Student: How does a small helical binder grip a surface where exposed hydrophobic side chains lie among charged and polar ones?

Tutor: It has to cover the greasy parts while leaving polar groups with partners or water. Our target, an NYN domain-containing protein from Candidatus Nealsonbacteria, poses that problem. All the structures and outcomes here are model predictions rather than measurements.

Student: The target sequence is: MDAAKERRPRKRNKVLVLIDFENLLWNTERTPPERFSIIDGLDRIIKDISREIGPIVGVFVFLRAHLSYDWATYLQKMNFFIILCPPDVTKQKELQDTTDAELIRFGQLMIPQITGLTHLCIGSGDKDFEQLARTAILNGKRIAIIAGNRESLSGELSRLADLANEKLDGNKMIYILSQLADEYYEKSRTHPDVMQQA

The starting minibinder is: MTNEELAKKMVEALDEAAKGNPEKLSEAAKIFLELAPRDALKELSKAISKSSPGFQYFMDSKFFDELEKAIEERKSQ

Predicted structure:
């Protein structure tokens, strides 16, 4: 049997990527390098997912409306979809972040609607997404995770990603932005010409 | 209608909804549900990127309300 042929992403795989942008931004920016690393890091991770798992149906980025001015243009130029998450306007909660609720709602609505979907990639390490992961697994999906750093990654969310994937076939299912940011920072310090092309 | 034509039509609907025509948001949601099963959302992301550099087309909770309605209509036929 040709092992190389068996390990390539199959044309049948389809990945939906849902990103809690502020969770990743916050947990990456506390680790150098800062702004550059998240946009370039996401671009690289999306390419890695496409190569290692399979074609991506879409990347949907959830961010609070007040952050959209700074980030939406960059994300849209990368062909990511922008989901604006307004604050909860109830009394003392009017500044409450609704990003996790909107991400979960979108995932629950669209997982059944995408024909042939095989993988849900959750772009957050937050434990609040454990139930979405369980719902996806109950719908026969495998889980991938993007986290800002290892310390922000829920242990249960990580375990659910491992459980949903029956075997290691050379594919990595957990992607850590701070590790890429550290690599990028080291390269930009020693090989600046390479980093300018990102 | 091709996937590219549907994507352009959805972007037009989103633009009209932003101008104050809320009925176009329902149309946009229905087109989105047509593109997703076709594995054609990349055509939509391209159409969004080309139509207005520096301008963002947003999906939000109002869009999700229309999306949910359209999904329920499909179930009821």

How do they meet?

Tutor: Binder helix 3 lays L41, L44 and I48 against the target's strand residue F81. From helices 2 and 4, F32, L33, F64, L67 and I71 cover a target helix bearing F106, L109 and M110. Binder loop residue M59 pairs its backbone with a target strand, and D65 and E68 form salt bridges with target R105. This is our reference until a design scores above it.

Student: What does L41V do in helix 3?

Tutor: It scores below the reference. Binder L41 packs against target V57, F60 and F81. Valine keeps V57 and F81 and meets G58, but loses F60, so the shorter side chain probably underfills this hydrophobic patch.

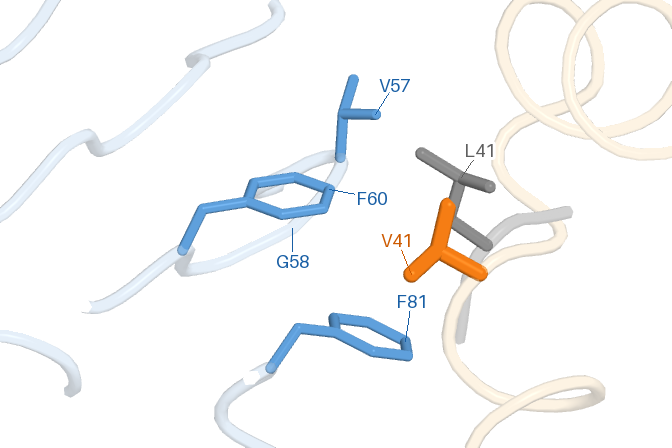
L41V beside target V57, G58, F60 and F81, with the old side chain gray, the new one orange and target residues blue. Each close-up shows one of several predicted models, with close polar atoms joined by dashes; the description keeps to bonds found in a majority of the models.

Student: And L33M/R74A, in helices 2 and 4?

Tutor: The pair is predicted to destabilize the complex. Methionine keeps leucine's contacts with target M110 and Q113, while alanine gives up a marginal touch on Q113. Elsewhere, binder F58 loses target L84 and binder M59 loses target F81. That loosening may matter, but we can't assign it to either substitution.

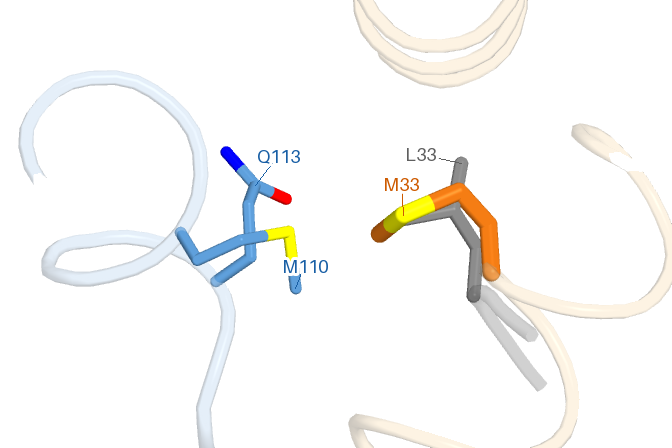
L33M with target M110 and Q113.

Student: What about L33I/F64Y/D65N?

Tutor: This scores below the reference. Isoleucine at 33 keeps target M110 but loses Q113, and tyrosine at 64 loses target F62. Neutral asparagine replaces D65's salt bridge to target R105 with a hydrogen bond. Binder F55 gains packing on target A72 and Q76, apparently too little to compensate.

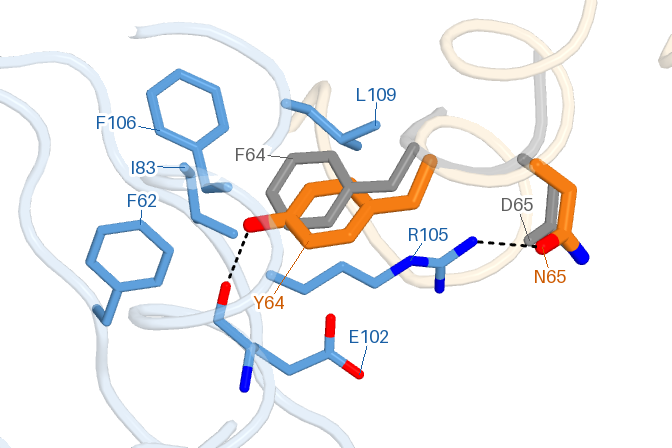
F64Y/D65N near target F62, I83, E102, R105 and F106.

Student: How does the loop substitution Y57E fare?

Tutor: It is predicted to stabilize the complex, and becomes the reference. Tyrosine only grazes target I82, and glutamate has no steady partner, so contacts don't explain the gain. A charged side chain may simply suit an exposed position better.

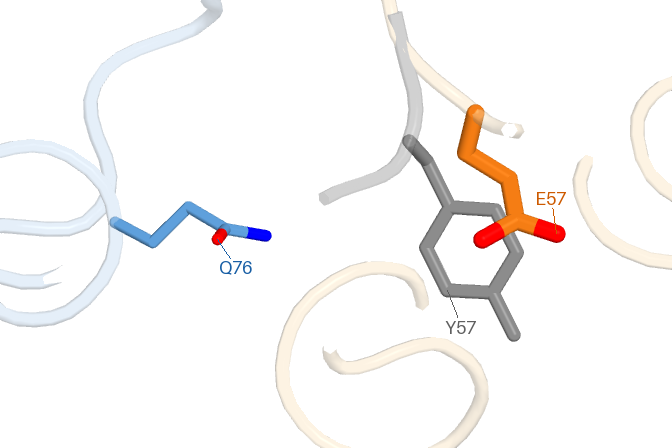
Y57E with target Q76.

Student: Suppose we add P53H/G54Y/I71F.

Tutor: That scores far below the new reference. The binder adopts another pose: position 71 in helix 4 leaves target L109 and Q113 for K167 and L168. Loop positions 53 and 54 lose their faint contact with target Q76. Replacing proline and glycine could reshape the loop, or phenylalanine could crowd its site; this step can't separate the two.

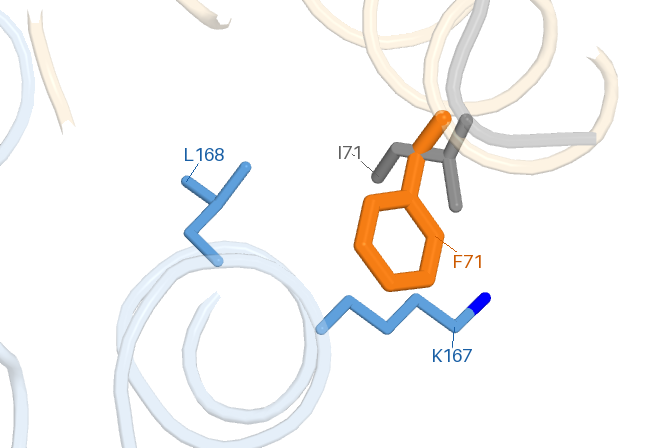
I71F in an overlay of the binders, with target K167 and L168.

Student: What happens with A36H/F64R/I71L?

Tutor: A large destabilization is predicted, with no reliable binding arrangement. In the reference, A36 in helix 2 brushes target M110 and I114, and F64 lies against target F62, I83, E102, R105 and F106. Arginine would bring positive charge among hydrophobic groups and next to R105. That is a plausible penalty, though the other substitutions may contribute.

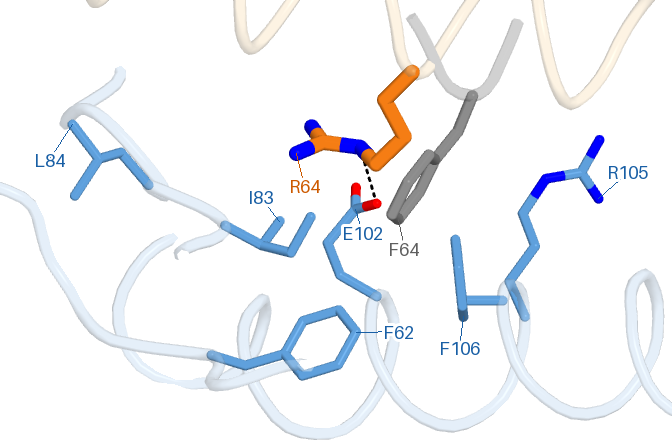
F64R among target F62, I83, L84, E102, R105 and F106.

Student: And P37A/I48A, in helices 2 and 3?

Tutor: The design scores far below the reference. P37 only skims target Q113 and T115, whereas I48 rests on target F81; neither alanine keeps a steady contact. The pose shifts, binder L41 loses target V57 and F81, and binder S49 loses a hydrogen bond to the target's Q76 backbone. Removing hydrophobic bulk at 48 may unseat helix 3, although that substitution isn't isolated.

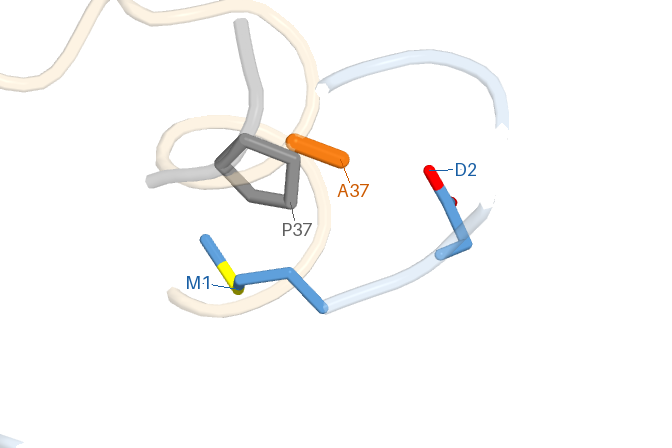
P37A in an overlay of the binders, with target M1 and D2.

Student: What does L41Y do by itself?

Tutor: It is predicted to destabilize the complex severely. The binder docks differently, with tyrosine on target N139 and G140 instead of V57, F60 and F81. Taken with L41V, this suggests a snug site that leucine fills and a bulky, hydroxyl-bearing ring cannot fit.

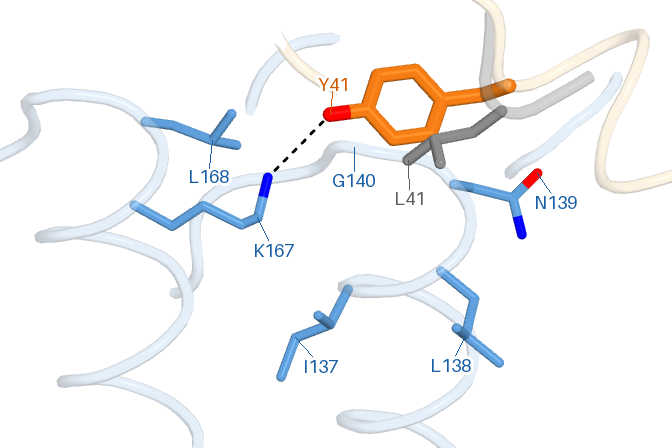
L41Y in an overlay of the binders, with target I137, L138, N139, G140, K167 and L168.

Student: How about I48L/F58D/M59I?

Tutor: It scores far below the reference, and no pose can be trusted. Reference M59 packs on target I83 and hydrogen-bonds backbone to backbone with L84, while F58 only brushes I82 and L84. Isoleucine's branch close to the backbone might disturb that pairing, and leucine at 48 might fit target F81 differently. Neither idea is tested alone.

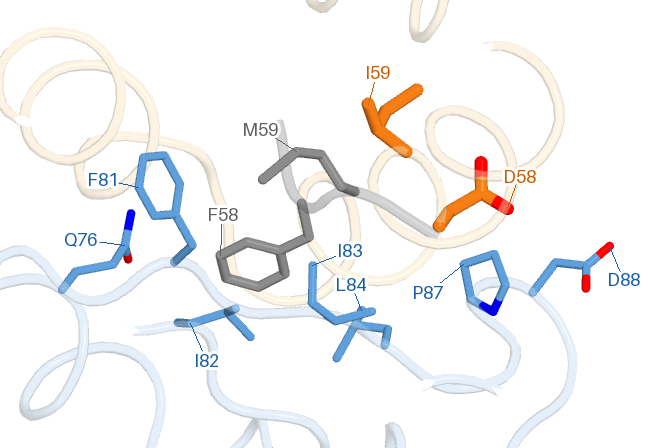
M59I/F58D in an overlay of the binders, near target F81, I82, I83 and L84.

Student: What comes of P37N/F58W/L67S?

Tutor: The complex is predicted to be much less stable, again without a dependable pose. Positions 37 and 58 are peripheral in the reference, but L67 in helix 4 packs on target M110. Small, polar serine could leave a gap there, though the bulky tryptophan may also interfere.

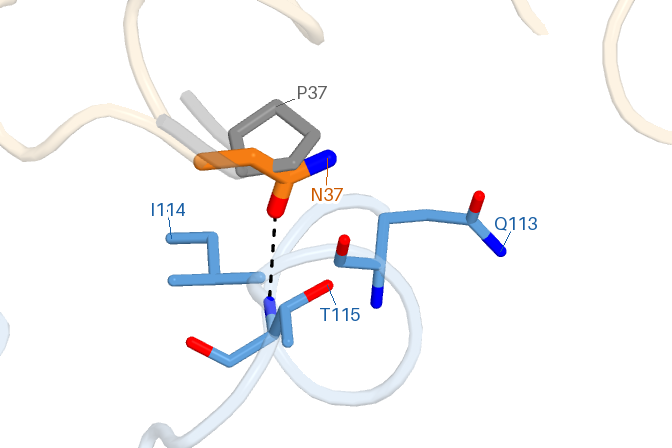
P37N beside target Q113, I114 and T115.

Student: And L33V/L41I/L67V?

Tutor: This scores far below the reference and yields no convincing pose. These leucines cover target M110, Q113 and the F60/F81 patch. The replacements remain hydrophobic, but all branch at the beta carbon, which changes their shape and suits helices less well. Greasiness alone seems insufficient.

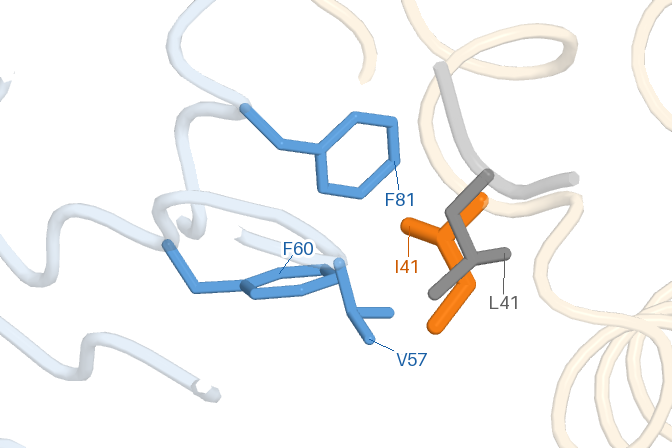
L41I with target V57, F60 and F81.

Student: What does S49R/F58N give?

Tutor: It scores above the reference, and both substitutions carry forward. In helix 3, serine's hydrogen bond to the target's Q76 backbone gives way to arginine packing on target K77 and hydrogen-bonding to its backbone and to N79. Asparagine at 58 has no steady contact, while binder Q56 gains a hydrogen bond to target Q76. Arginine's reach plausibly suits this polar edge, but the credit belongs to the pair.

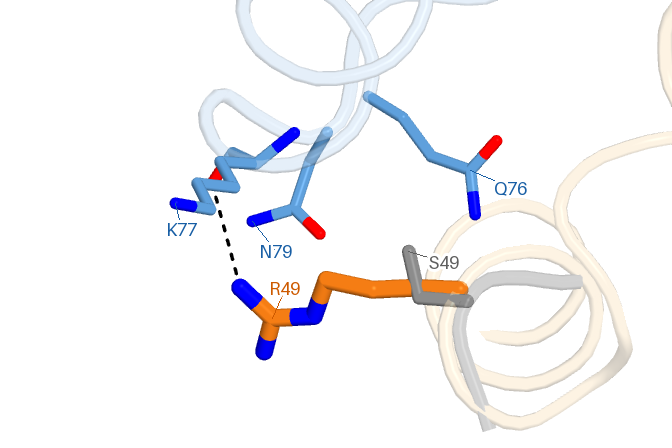
S49R with target Q76, K77 and N79.

Student: What about P53V in the loop?

Tutor: The substitution is predicted to destabilize the complex. Neither residue touches the target steadily, so contacts offer no explanation. Proline may help hold the loop's shape.

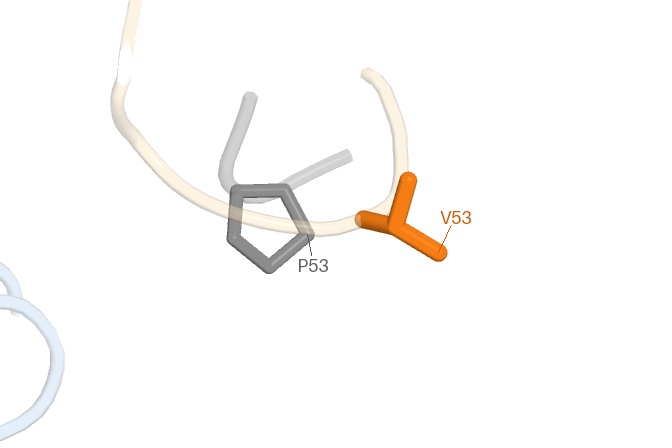
P53V in an overlay of the binders, with no target residue close enough to draw.

Student: And L33V/I48M?

Tutor: That scores below the reference. Valine loses target M110 and scarcely reaches Q113. Methionine still packs on target F81, and binder P37 gains a backbone hydrogen bond to target T115. Lost coverage of M110 is a possible cause, though flexible methionine could carry its own cost.

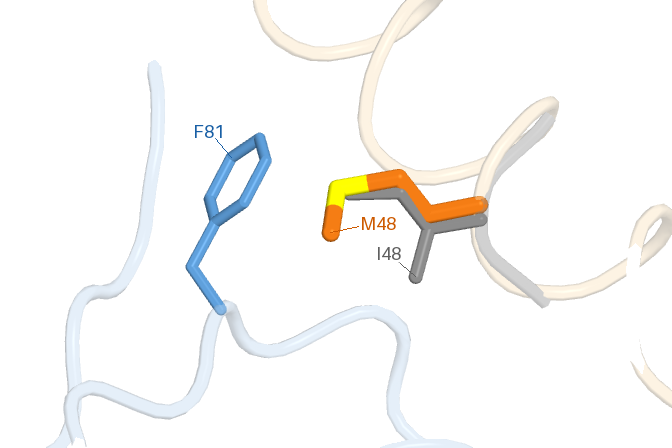
I48M with target F81.

Student: How does P37S/F55I/F64I fare?

Tutor: It is predicted to stabilize the complex and becomes the reference. Position 37 stays marginal, and 55 still has no steady partner. Isoleucine at 64 keeps packing on target R105 and F106, but gives up F62, I83 and E102. Meanwhile, binder D60 gains target L84, the backbone of binder S61 hydrogen-bonds to R105, and binder L67 moves from target M110 to F106. A smaller side chain at 64 may let helix 4 settle differently, but no substitution can be credited alone.

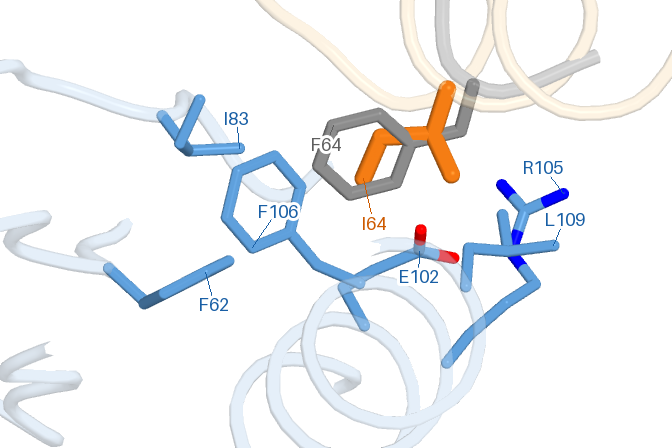
F64I among target F62, I83, E102, R105, F106 and L109.

Student: Which design is best overall?

Tutor: This one, carrying P37S/S49R/F55I/Y57E/F58N/F64I. It scores far above the start, with a confidently predicted interface. Its sequence is: MTNEELAKKMVEALDEAAKGNPEKLSEAAKIFLELASRDALKELSKAIRKSSPGIQENMDSKFIDELEKAIEERKSQ

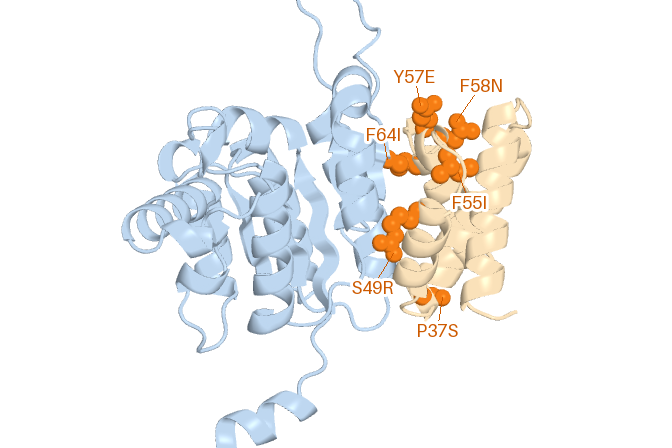
The whole final complex, with the target pale blue, the binder pale orange and side chains that differ from the start as orange spheres.

Student: So what does this target want from a binder?

Tutor: The predictions favor well-fitted hydrophobic side chains over two patches. Around target F60 and F81, binder L41 has the clearest support, alongside L44 and I48. Along target F106, L109 and M110, the best design uses F32, L33, I64, L67 and I71, so position 64 need not be aromatic.

Between the patches, binder M59 pairs with the target's L84 backbone. Around them, acidic D65 and E68 meet target R105, D39 meets target K14, Q56 hydrogen-bonds to target Q76, and long R49 reaches target K77. Loop positions 57 and 58 can be polar.

The predictions argue against valine or tyrosine at 41 and valine in place of P53. More tentatively, because those substitutions come in groups, they disfavor shrinking 33, 48 or 67, putting positive charge at 64, or neutralizing D65.